A binder for this site on the ketosteroid isomerase-related protein from Pontibacter has to deal with mixed chemistry: aromatic and aliphatic side chains lie among amides, hydroxyls and charges, and covering the greasy groups risks stripping water from the polar ones. All structures and outcomes here are model predictions, so experiments could show something different.

Target sequence: MTDETCQRQIIEAYIQAYNTFDVAGMVKDMHPDVVFENISDGMTNLKIQGISGFRTQAEQATEFFQEREQRIKSITFQDSVAEVEIDYEGTVAFELPNGMQAGDKVSMEGKSIFHFSGDKIIRLQDIS

Starting minibinder, 64 residues: MPESRYVKFLRALARKLYDYPDRLHRELGTDEDDEFTEEEILEILRNAEPEQIMRAFFILAVDI

The two are predicted to dock like this:
Amino acid sequence: MTDETCQRQIIEAYIQAYNTFDVAGMVKDMHPDVVFENISDGMTNLKIQGISGFRTQAEQATEFFQEREQRIKSITFQDSVAEVEIDYEGTVAFELPNGMQAGDKVSMEGKSIFHFSGDKIIRLQDIS
Amino acid sequence: MPESRYVKFLRALARKLYDYPDRLHRELGTDEDDEFTEEEILEILRNAEPEQIMRAFFILAVDI
Repeated sequence: MTDETCQRQIIEAYIQAYNTFDVAGMVKDMHPDVVFENISDGMTNLKIQGISGFRTQAEQATEFFQEREQRIKSITFQDSVAEVEIDYEGTVAFELPNGMQAGDKVSMEGKSIFHFSGDKIIRLQDIS
Repeated sequence: MPESRYVKFLRALARKLYDYPDRLHRELGTDEDDEFTEEEILEILRNAEPEQIMRAFFILAVDI
């Protein structure tokens, strides 16, 4: 199994777990010292150090959507880094101030950068 | 009674803005010299314009 094949399988499993609200699956291949960053418009929204903190945040986030989906558009591999272009879609779990109702859809585009140490995710950057 | 999902969302947003003051100023128009507690930010969010809340929701949508 090539490094790219292993990395691709890990990324696809992570995203499938994300899409099914399976937090245990999301962290299955994470290094204990993983660093997670969420960045939008060039500004940091969240930085988490360690798999325990990541799991806690991931569990909290599942409450905001009835459904969510990341769809992979492309993956570019270089060394131990994979850059994933993503289409995001979700349905909101509650009424929002703009008049959206529970079950209404939101969508956006983004990028996830996975950094690997061996067969573990050591850094994950979600950029939008 | 448990908090509603919307209130849990606002608390999560308030915590993020508390930890990232530049984002707080940009999203809510606060004076950059002012400091706020998480609860004060939550109250600001309860009174924020719909567009401000919607941008924040999209930020959380690409979160974990």

Each round was compared with the template, meaning the best design up to that point. Mutations always refer to the binder.

Round 1 tried F9->V in helix 1, where the phenylalanine lay against target F64 and F94. Engineered into the template, the mutation loosened predicted binding. No reliable pose emerged, but valine was probably too short to bridge the two rings.

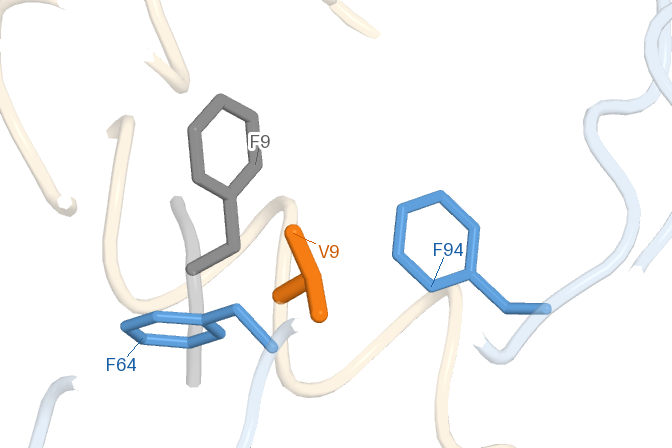
F9->V beside target F64 and F94, with the old side chain gray, the new one orange and target residues blue. The close-ups each come from a single predicted structure, whose polar contacts are dashed; the description keeps to bonds found in a majority of the models.

Round 2 made V62->L in the C-terminal tail, where valine touched target M108 and hydrogen-bonded through its backbone to target N38. The modelled interaction was essentially undisturbed. Leucine added target F65, Y88 and V106, and the backbone bond moved to target Y18, so a wider reach did not by itself bring a gain.

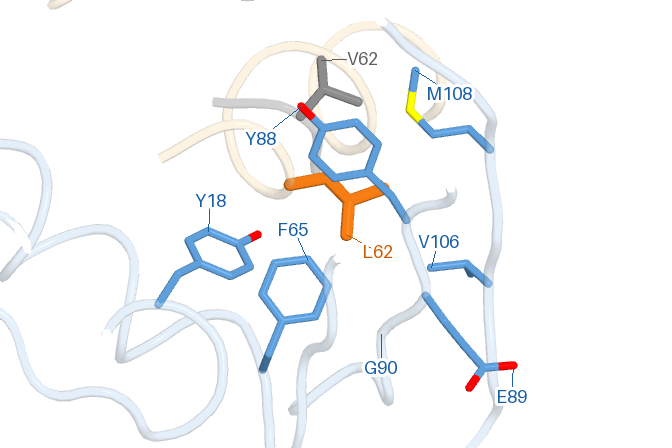
V62->L among target Y18, F65, Y88, V106 and M108.

Round 3 tested R15->S, at a helix 1 arginine that only grazed target Q60. Versus the template, the variant was predicted to bind about equally well. Serine made no lasting contact, and there had apparently been little to lose.

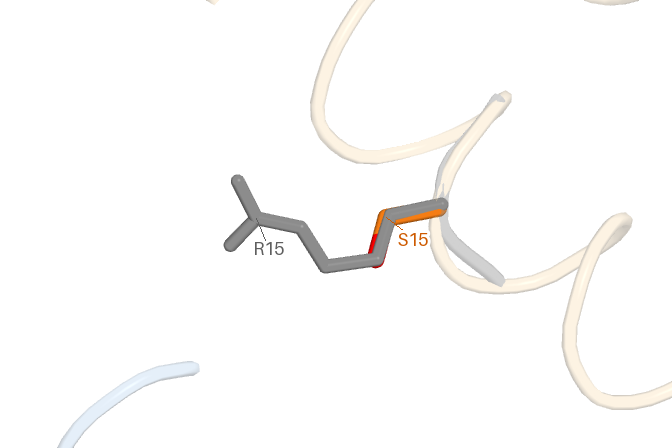
R15->S, with the old binder laid onto the new pose and no target residue close enough to draw.

Round 4 brought I64->V to the binder's terminal residue, which nestled among target F36, F54, Q57 and A58. The mutation preserved computed binding. Valine kept all four neighbours and added a backbone hydrogen bond to target R68, suggesting that the extra carbon was dispensable.

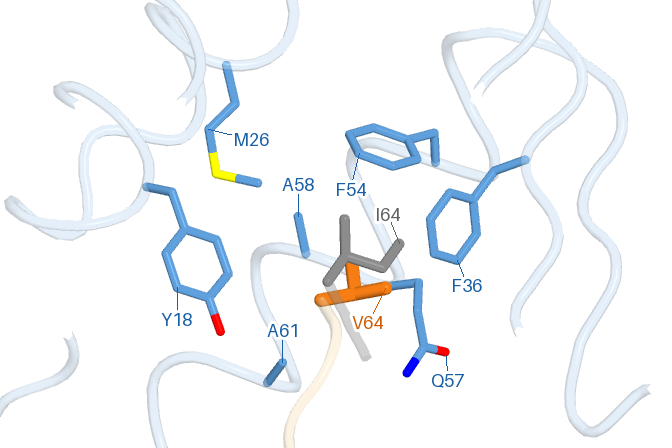
I64->V among target F36, F54, Q57 and A58.

Round 5 tried R26->K in helix 2, where arginine rested on target M43. The predicted interaction was much the same afterward. Lysine kept that contact and formed a salt bridge with target D41, perhaps too exposed to water to be worth much.

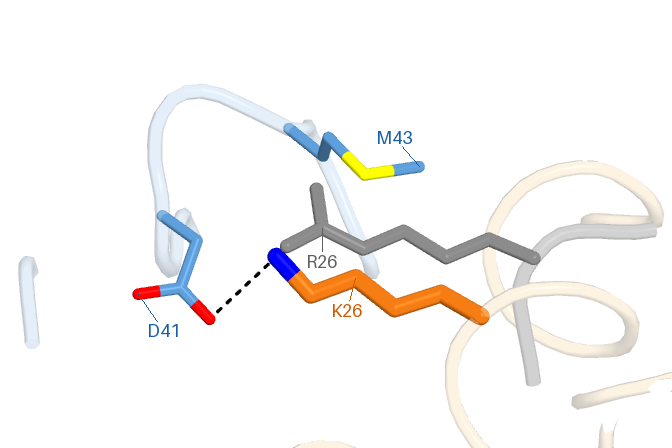
R26->K near target D41 and M43.

Round 6 returned to the binder ring against target F64 and F94 with F9->I. Versus the template, it bound worse in the model and gave no trustworthy pose. Isoleucine and valine are both hydrophobic, so this position seemed to need the reach or flat face of a ring as well.

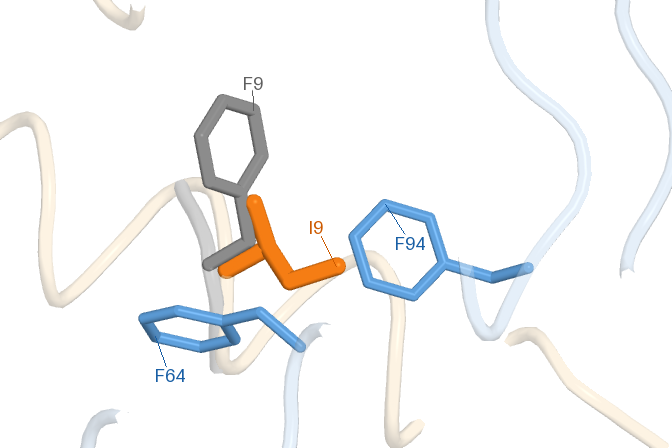
F9->I laid onto the earlier design's pose, beside target F64 and F94.

Round 7 made F57->Q in helix 4, where the ring sat against target F65, V92, F94 and L96. Built into the template, the mutation weakened predicted binding. The pose was uncertain, though a polar amide would plausibly be a poor partner for four nonpolar side chains.

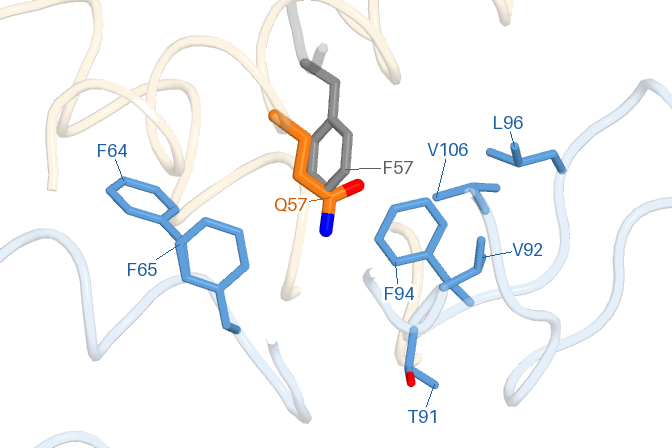
F57->Q among target F64, F65, V92, F94 and L96.

Round 8 tested I59->S, at a helix 4 residue leaning on target N45. The computed interaction held about steady. Serine only brushed target N38 and the pose shifted, with binder F9 gaining target L96 and P97 while binder R5 and Y6 left target F94. The gains and losses may have cancelled.

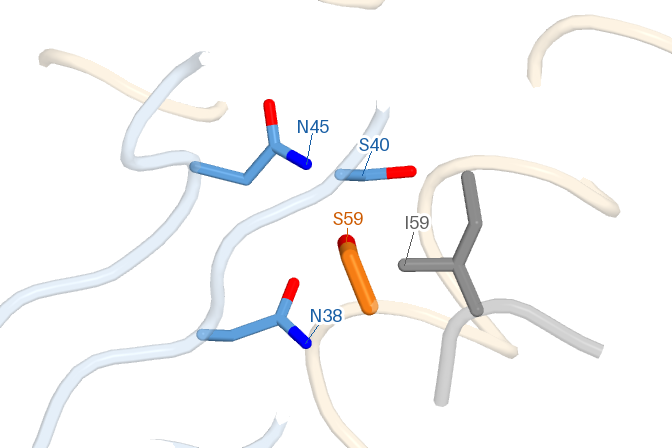
I59->S near target N38, S40 and N45.

Round 9 put D63->W into the tail, where aspartate hydrogen-bonded to target Q57. Versus the template, still the starting design, it was predicted to bind better and was carried forward. In a shifted pose, tryptophan contacted target Q70, I86, Y88, M108, E109, G110, D126 and S128, and its backbone bonded to target Y18 and Q70. The large indole probably filled a pocket against the target's strands that aspartate had left unused.

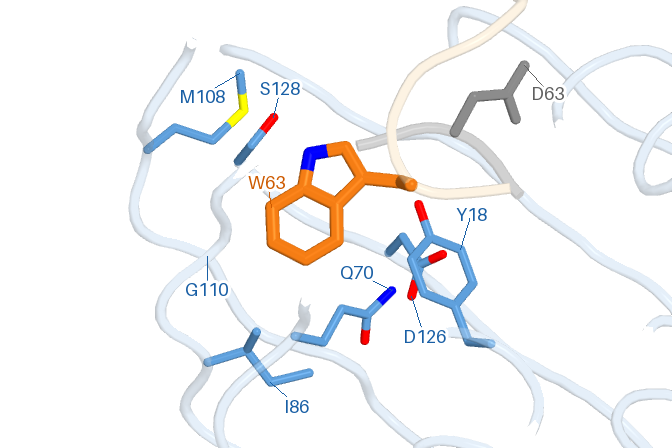
D63->W among target Y18, Q70, I86, M108, D126 and S128.

Round 10 tried F57->V, at a ring now touching target F64, F65 and L96. In the new template, the mutation loosened modelled binding. Valine retained only target F65. Taken with the glutamine variant, this suggested a need for bulk as well as nonpolar character.

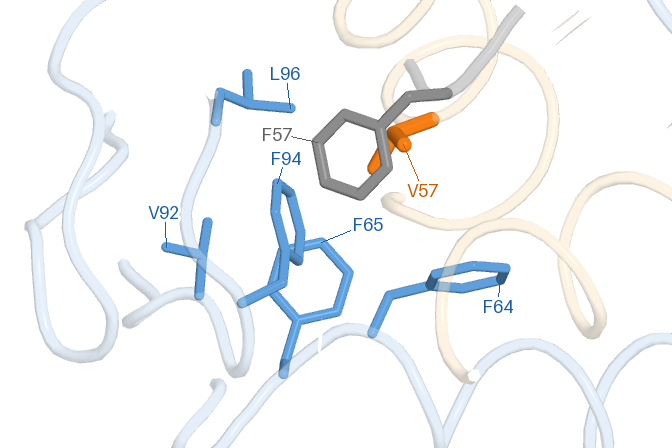
F57->V among target F64, F65 and L96.

Round 11 made W63->T, replacing the indole that spanned target I86, Y88, M108 and their neighbours. Due to this change, the predicted interaction was severely undermined. No dependable pose remained, and threonine was presumably much too small for the pocket.

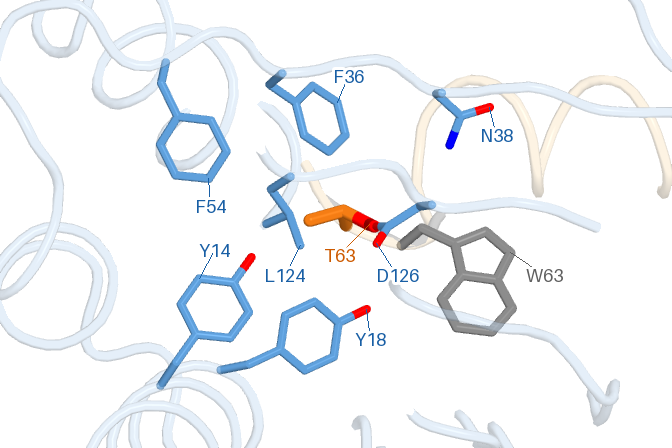
W63->T near target Y18, F36, N38 and D126.

Round 12 tested W63->N at the same pocket-filling residue. Versus the template, it was computed to bind worse. Asparagine touched only target N38, the backbone bonds to target Y18 and Q70 disappeared, and the pose moved. Tryptophan's advantage therefore seemed to involve more than removing aspartate's charge.

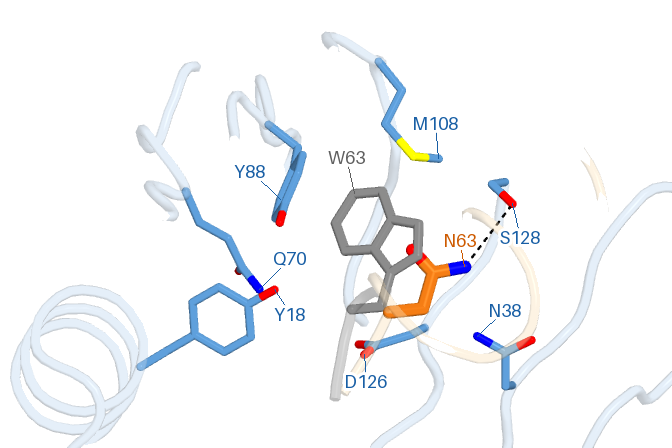
W63->N near target Y18, N38, Q70, Y88 and M108.

Round 13 brought I59->P to the helix 4 contact with target N45. The mutation reduced predicted binding. Proline still touched that asparagine, but contacts rearranged elsewhere, with binder F57 losing target F65. Since serine had been tolerated in the earlier template, the likely trouble was proline's constrained backbone, which lacks the amide hydrogen a helix uses.

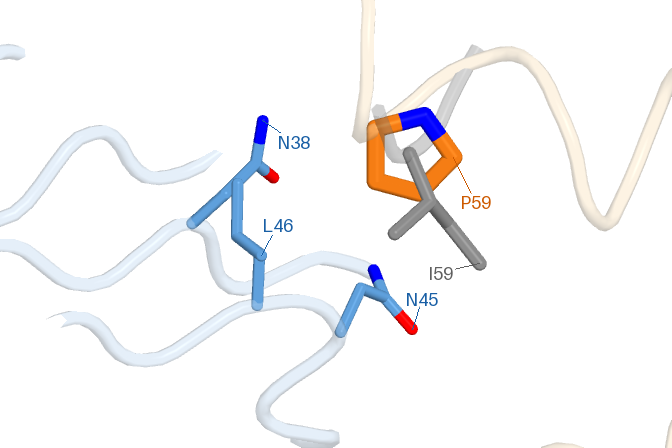
I59->P beside target N38, N45 and L46.

Round 14 tried I64->L, at the terminal contact with target F36, F54, Q57 and A58. Due to this swap, the modelled interaction was undermined. Leucine kept both rings and gained target I48 and a backbone bond to target R68, but lost target Q57 and A58. Valine had kept those two, so branching at the beta carbon may suit this recess.

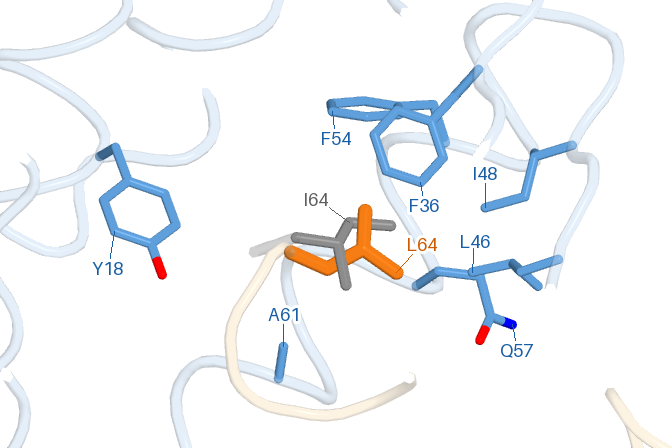
I64->L among target F36, I48, F54 and Q57.

Round 15 made L60->R in helix 4, where leucine lay against target L46. Versus the template, it was predicted to bind far worse. The binder could not be placed with confidence, possibly because a long, charged side chain had been forced into a snug, greasy spot.

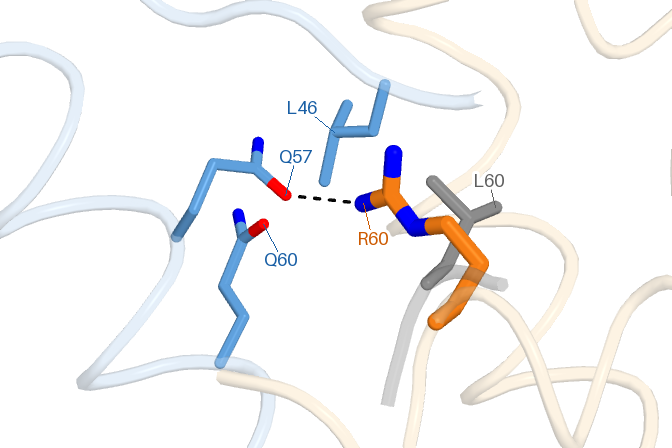
L60->R near target L46, Q57 and Q60.

Round 16 tested K16->S in helix 1, where lysine hydrogen-bonded to target Q57 and rested on target Q60 and F64. The mutation tightened predicted binding and joined the template. Serine bonded to both glutamines, while the backbones of binder L60 and I64 gained bonds to target Q57 and R68, respectively. A compact hydroxyl may have let the surfaces settle together more easily.

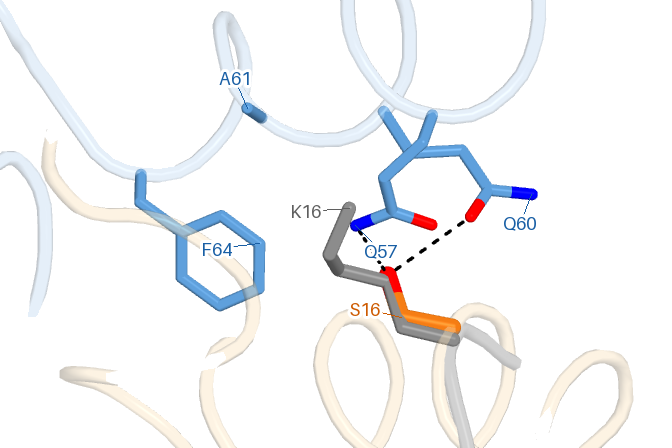
K16->S beside target Q57, Q60, A61 and F64.

Round 17 tried R5->M in helix 1, where arginine touched target A102 and hydrogen-bonded to the backbone of target A93. With this change, the computed interaction was weakened. Methionine lay on target F94 instead. It cannot donate a side-chain hydrogen bond, which may explain part of the loss.

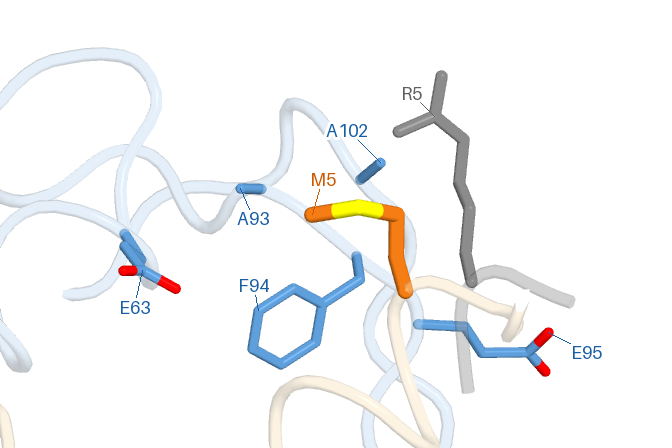
R5->M near target A93, F94 and A102.

Round 18 made R23->V in helix 2, where arginine leaned on target N45 and bonded to its backbone. Versus the template, it was predicted to bind far better and was kept. Valine merely skimmed target N45 and L46, while binder R26 took over the arginine's contacts and binder A12 reached target F94. Relief of crowding between nearby arginines is possible, but the contacts do not explain so large a gain.

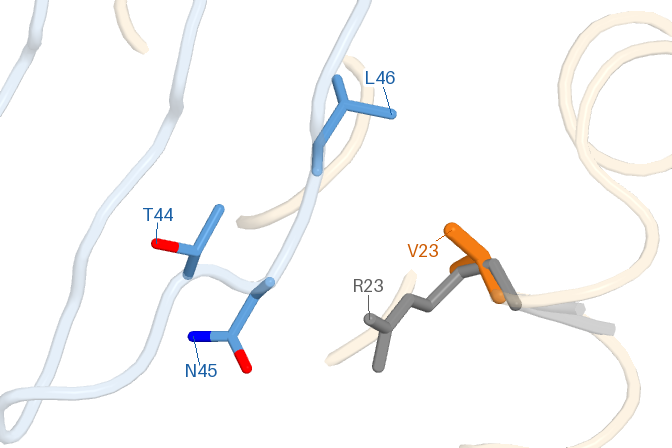
R23->V near target T44, N45 and L46.

Round 19 tested D19->E in helix 1, where aspartate hydrogen-bonded to target Q60. Engineered into the template, the mutation preserved predicted binding and was not adopted. Glutamate scarcely reached that glutamine, suggesting that the bond had contributed little.

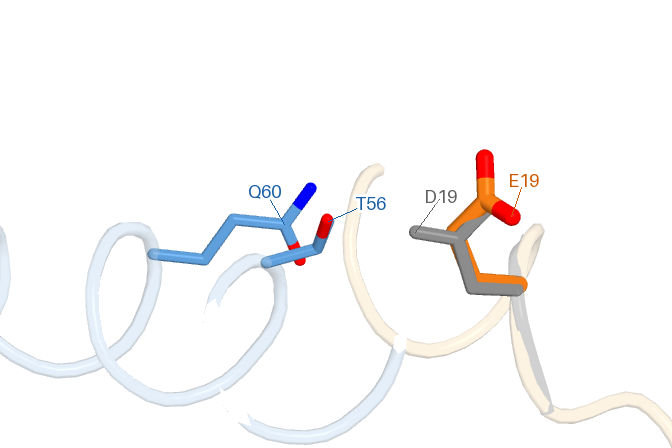
D19->E near target T56 and Q60.

The best design overall carried D63->W + K16->S + R23->V and was predicted to bind far better than the start, with a confidently modelled interface.

Final sequence: MPESRYVKFLRALARSLYDYPDVLHRELGTDEDDEFTEEEILEILRNAEPEQIMRAFFILAVWI

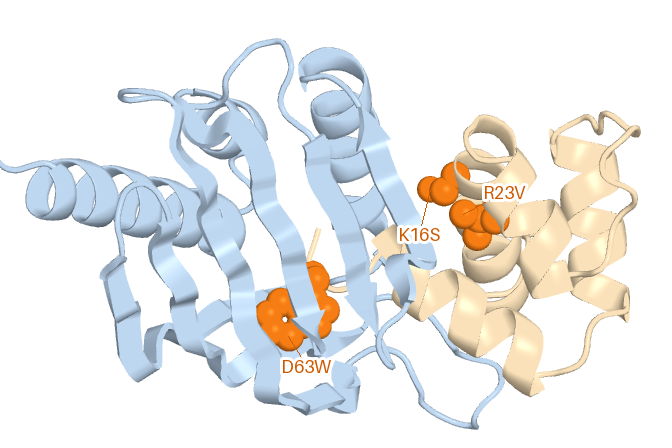
The final complex, with the target pale blue, the binder pale orange and the side chains changed by D63->W + K16->S + R23->V as orange spheres.

For this target, the predictions favor three aromatic anchors on the binder: W63 in the pocket lined by target I86, Y88 and M108, and F9 and F57 on the patch formed by target F64, F65, F94 and L96. Around them, they favor a nonpolar leucine at binder position 60, isoleucine or valine at 64, a small hydrogen-bonding serine at 16, valine over arginine at 23, and arginine over methionine at 5. Binder positions 15, 19, 26 and 62 each tolerated the one substitution tried. The changes they disfavor are shrinking any of the aromatic anchors, putting arginine at 60, placing proline at 59 in helix 4, and switching to leucine at 64.